# A minibinder and its variants at a cAMP-binding domain

The target was the cAMP-binding domain of a Bacteroidota protein, either CRP or a regulatory subunit of cAMP-dependent protein kinases.

Target sequence: MTGVSEIKRSLLSVHQFSEEQLSLFTDRVIFNSLKKKDLLIKENQVSDGIAFILTGSFRVFKKSNNKELTIKFFVENNWMADLESLLTQQPSKNYIEAIEDSEIASITLRDIHMLMDSHPCFRMLNGLLSDLTIPTSYIATISSKNPDERYKELLLKHPQWVNRFPQMLIASYLGMTPETLSRVRARMK

Starting binder sequence: MKELLRYMFEYLLELLYQGNSRKFFERFRLIFEIAKRGGMSPEEFMEIFEEVAEEFKEEVKRR

All structures and binding effects described here were computed, and none was measured.

## Positions along the two binder helices

The first mutant carried R37->K in the binder's second helix. The starting design could not be placed reliably on the target, so R37 had no assignable contacts. The substitution was predicted to be damaging, and the start remained the parent, the design on which further substitutions were made. Lysine kept the positive charge, but this mutant also lacked a dependable pose, leaving the result unexplained.

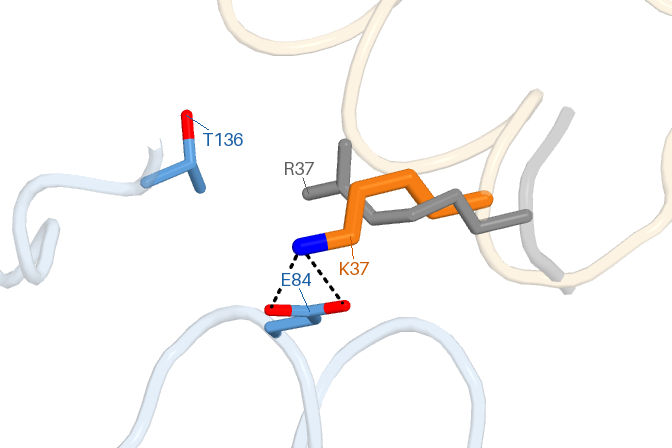
Binder substitution R37->K, with the old side chain in gray, the new one in orange, and target residues E84 and T136 in blue. Dashes in these pictures mark polar contacts in a single prediction; the text follows the consensus of the predictions, so the two can differ.

In the first helix, L4->W replaced a leucine whose contacts were likewise undefined. This was computed to be highly favorable, and the mutant became the parent. The binder now had a well-defined pose, in which W4 lay against target L87 and hydrogen-bonded to its backbone. Tryptophan combines a broad nonpolar face with a ring NH, a pairing that probably helped fix the helix in one place.

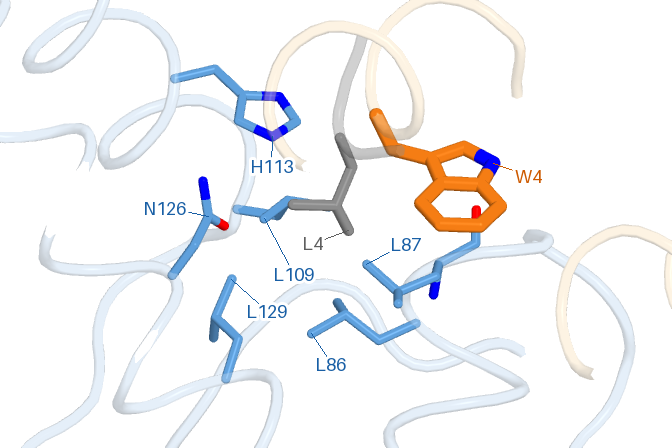
Binder substitution L4->W among target residues L86, L87, L109, H113, N126 and L129.

Y7->I changed a binder tyrosine that rested on target H113, M116 and D117, hydrogen-bonded to D117, and shared a backbone hydrogen bond with N126. The change was predicted to be severely damaging, and the mutant had no reliable pose. Isoleucine is shorter and has neither ring nor hydroxyl, which suggested that nonpolar character alone was not enough at this partly polar patch.

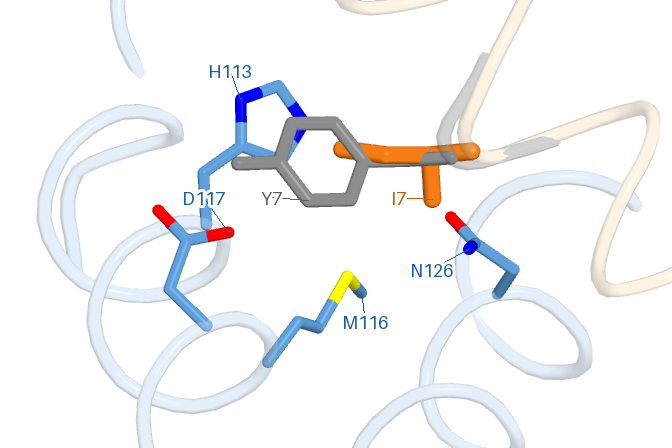
Binder substitution Y7->I, overlaid on the parent's pose, with target H113, M116, D117 and N126.

Binder I34 sat against target L83 and L87, and its substitution I34->H was computed to be strongly unfavorable. The complex could no longer be modelled with confidence. A polar imidazole ring was probably a poor partner for two leucines, which offer no side-chain hydrogen bonds to replace those it makes with water.

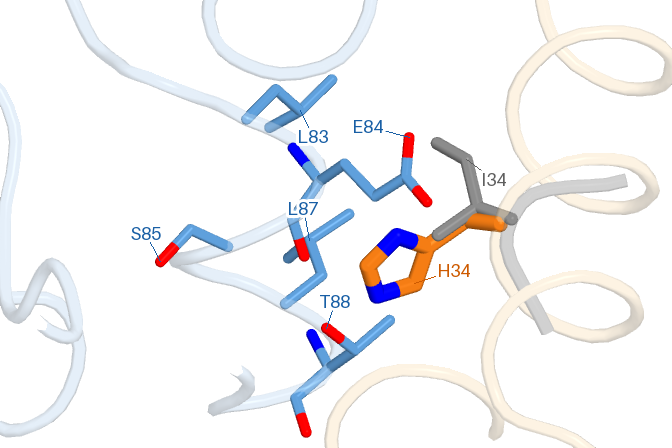
Binder substitution I34->H, overlaid on the parent's pose, with target L83, E84, S85, L87 and T88.

The next mutant combined R27->K and G38->N. Binder R27 had leaned on target S130 and hydrogen-bonded to it, while G38 had a backbone hydrogen bond with target Q90. Together the substitutions were predicted to be very damaging. K27 kept the bond to S130, but N38 bonded to target T136 and the binder shifted. Binder W4 gained target L83 and L129, binder Y7 left target H113 and M116 for L87, and binder M1 lost target T88. Adding a side chain at position 38 may have forced the move, although the two effects could not be separated.

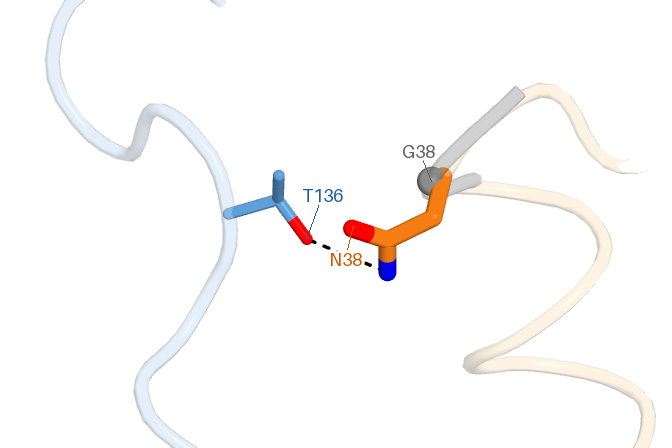
Binder substitution G38->N near target T136, with the parent overlaid on the mutant's pose.

## Around target R123 and M124

E14->Q and L30->F were made together. In the parent, E14 formed a salt bridge with target R123, and L30 contacted target T133. This pair was computed to be highly unfavorable. F30 still met T133, whereas Q14 only grazed target M124. Binder E59 also lost its bridge to R123, binder Y7 traded packing against target D117 for R123, and binder E3 came close to the like-charged D117. Poorer charge pairing was a plausible cause, but the bulkier phenylalanine may have contributed.

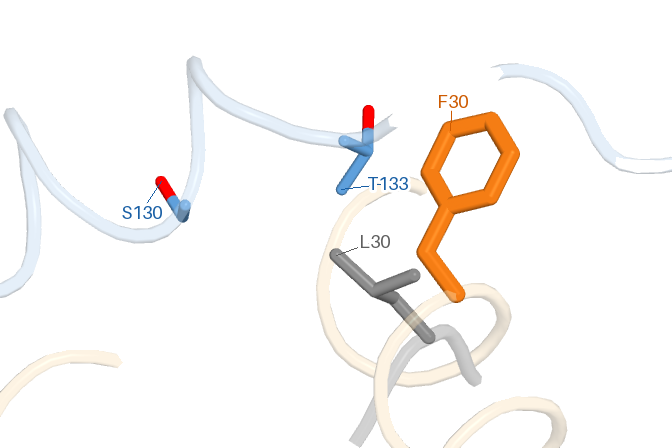
Binder substitution L30->F beside target S130 and T133.

Q18->R altered a binder residue that made only glancing contact with target M124. It was predicted to be tolerated, with no clear change, and the parent was kept. R18 brushed target H15 and M124, and the bridge from binder E14 to target R123 disappeared. Position 18 therefore seemed peripheral, and that bridge appeared dispensable.

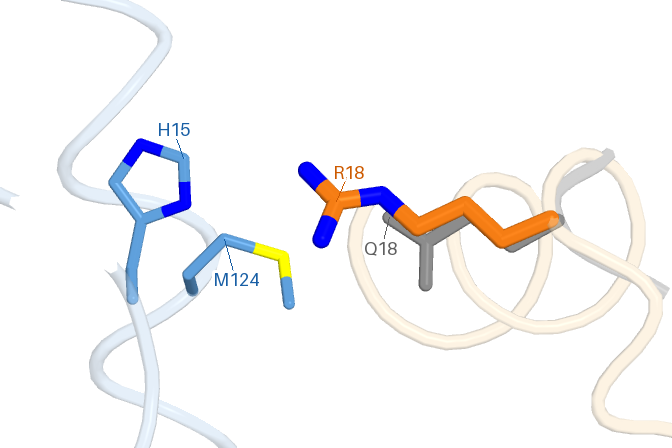
Binder substitution Q18->R beside target H15 and M124.

Y7->S returned to the binder tyrosine that covered target H113, M116 and D117. Serine was computed to be unfavorable, though less so than isoleucine. The backbone hydrogen bond with target N126 survived and binder E14 settled against target M124, but the tyrosine's side-chain contacts were gone. Their loss was the likely cost common to both substitutions.

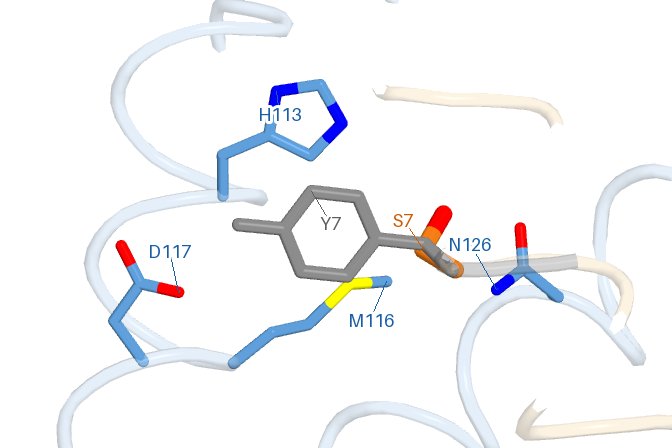
Binder substitution Y7->S with target H113, M116, D117 and N126.

The same tyrosine was replaced in Y7->V, this time alongside E10->D. Binder E10 had lain against target R123 and formed a salt bridge with it. The double mutant was predicted to be severely damaging, and no trustworthy pose emerged. Valine, like isoleucine, lacks the ring and branches close to the backbone, while aspartate keeps glutamate's charge with less reach. The earlier results suggested that losing Y7 could account for much of the effect, so the cost of E10->D remained unknown.

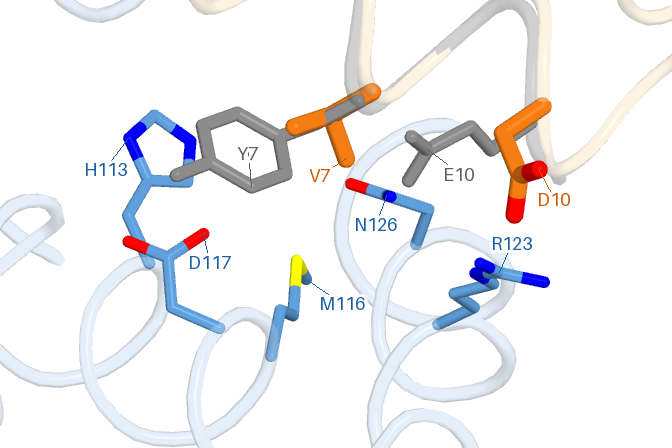
Binder substitutions Y7->V and E10->D, overlaid on the parent's pose, with target H113, M116, D117, R123 and N126.

## Around target N126, L129 and S130

Binder M8 touched target L87 and N126. The substitution M8->I was predicted to be strongly advantageous, and it joined W4 in the new parent. I8 nestled against target N126 and L129, binder W4 added contact with target L86 and a hydrogen bond to N126, and binder M1 reached L87. The compact, less flexible isoleucine probably let its neighbors fit more closely. The gain came even though binder E14 and E59 lost their bridges to target R123 and binder R27 lost its packing against target S130.

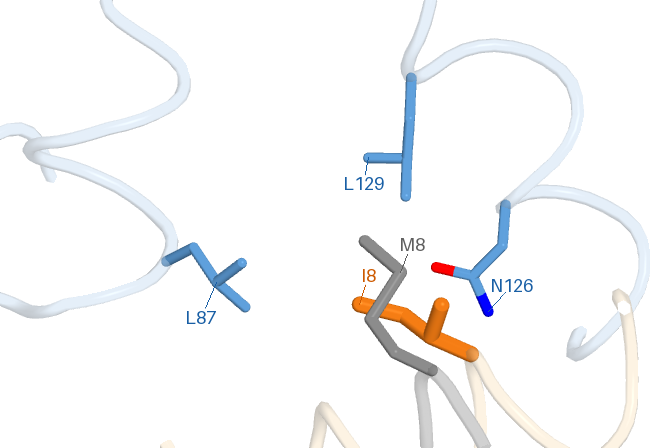
Binder substitution M8->I with target L87, N126 and L129.

Two charges were then reversed by E3->R and R27->D. Binder E3 had no persistent partner on the target, and R27 hydrogen-bonded to target S130. The combination was computed to be favorable, and both substitutions were carried forward. R3 formed a salt bridge with target D117. D27 hardly reached S130, but binder K23 now hydrogen-bonded to that serine and binder L30 rested against it. Placing a positive charge near D117 was a plausible source of the gain, though neither substitution was tested alone.

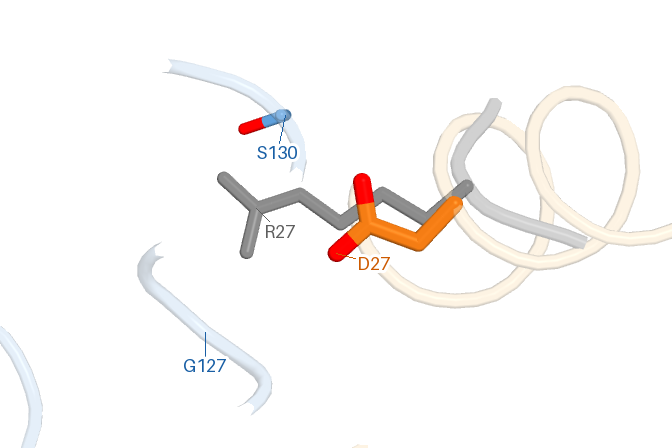
Binder substitution R27->D beside target G127 and S130.

I8->W enlarged the binder side chain lying against target N126 and L129. Here tryptophan was predicted to be highly damaging. W8 itself touched target L87, N126, L129 and S130 and hydrogen-bonded to N126, and new polar contacts appeared elsewhere. Binder W4, however, lost its packing against target L86, L109 and H113. The second large ring, one helical turn away, probably gained its contacts by displacing the first.

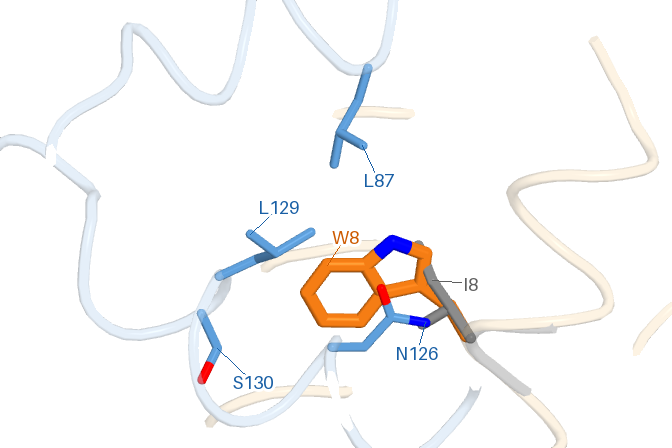
Binder substitution I8->W among target L87, N126, L129 and S130.

## The rim near target T88 and D117

K23->T and G38->L changed a binder lysine that hydrogen-bonded to target S130 and a glycine that now just skimmed target T88 and Q90. The pair was computed to be very unfavorable. T23 found no lasting partner. L38 pressed against target E84 and T88, while binder I34 lost target E84 and L87, and binder Y7 moved its packing from target D117 to H113. Leucine may have propped the second helix away from the surface, but the missing lysine bond could also have mattered.

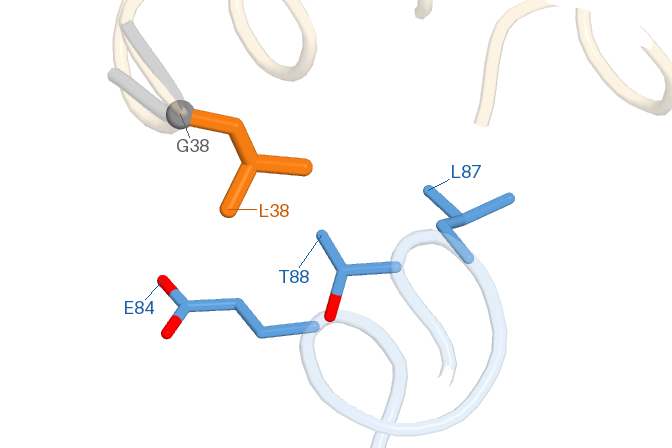
Binder substitution G38->L with target E84, L87 and T88, the parent overlaid on the mutant's pose.

Another mutant paired G38->D, at that same glycine, with I31->V, at a binder residue in light contact with target L87 and L129. Predicted to be severely damaging, it could not be placed reliably. Aspartate may have crowded the surface or been repelled by target E84, and valine removed some nonpolar bulk. All three replacements of G38 were consistent with a shortage of room, although each came with a second substitution.

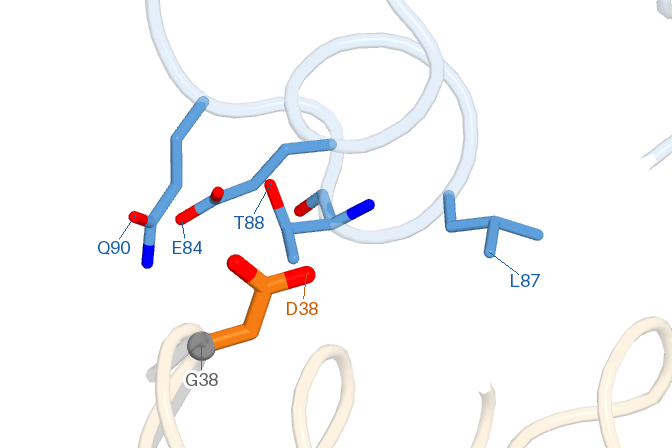
Binder substitution G38->D, overlaid on the parent's pose, with target E84, L87, T88 and Q90.

R3->K exchanged the binder arginine that formed a salt bridge with target D117. Lysine was predicted to be tolerated, making essentially no difference, and the parent retained R3. K3 made the same bridge, so the positive charge seemed to matter more than the group carrying it.

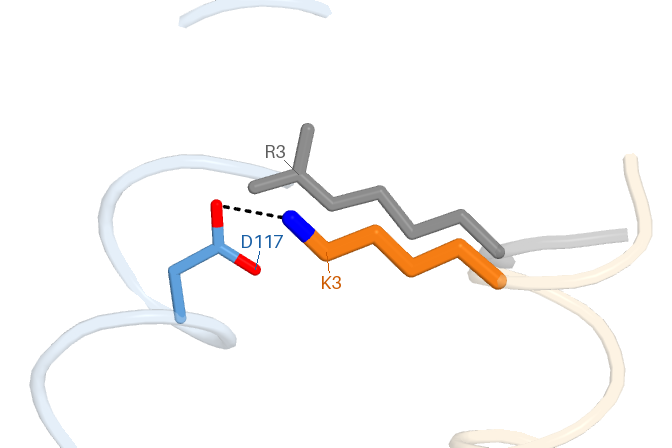
Binder substitution R3->K beside target D117.

## The whole interface

The best design of the series carried E3->R, L4->W, M8->I and R27->D. Its modelled interface was well defined, and its binding was computed to be far more favorable than that of the start.

Final binder sequence: MKRWLRYIFEYLLELLYQGNSRKFFEDFRLIFEIAKRGGMSPEEFMEIFEEVAEEFKEEVKRR

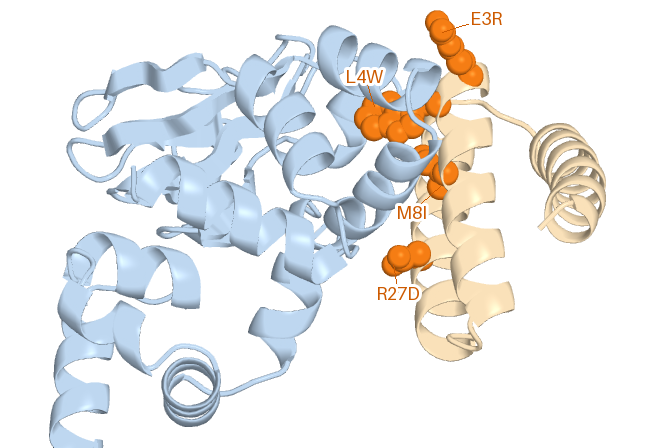
The final complex, with the target in pale blue, the binder in pale orange, and side chains that differ from the start as orange spheres.

On the binder's first helix, the predictions favored two aromatic residues and a compact aliphatic one. Tryptophan at position 4 covered target L86, L87, L109 and H113 and hydrogen-bonded to N126. Tyrosine at 7 met target M116, D117 and R123, and isoleucine at 8 fitted against target N126 and L129. Complementary charges flanked this core, with arginine or lysine at 3 facing target D117 and glutamate at 10 facing target R123. Binder Y11, which was never varied, lay on target M124, N126 and G127.

On the second helix, they favored nonpolar isoleucine at 34 against target L83 and L87, and arginine over lysine at 37, which in the final model bridged to target E84. Binder K23, D27 and L30 near target S130, along with binder G38, belonged to the preferred arrangement, but the evidence for each came only from double mutants.

The predictions argued against removing the ring at binder position 7, putting a polar ring at 34 or a bulky one at 8, and, less certainly, adding a side chain at 38. They favored side chains that filled their own space while leaving W4, Y7 and I34 seated on the target.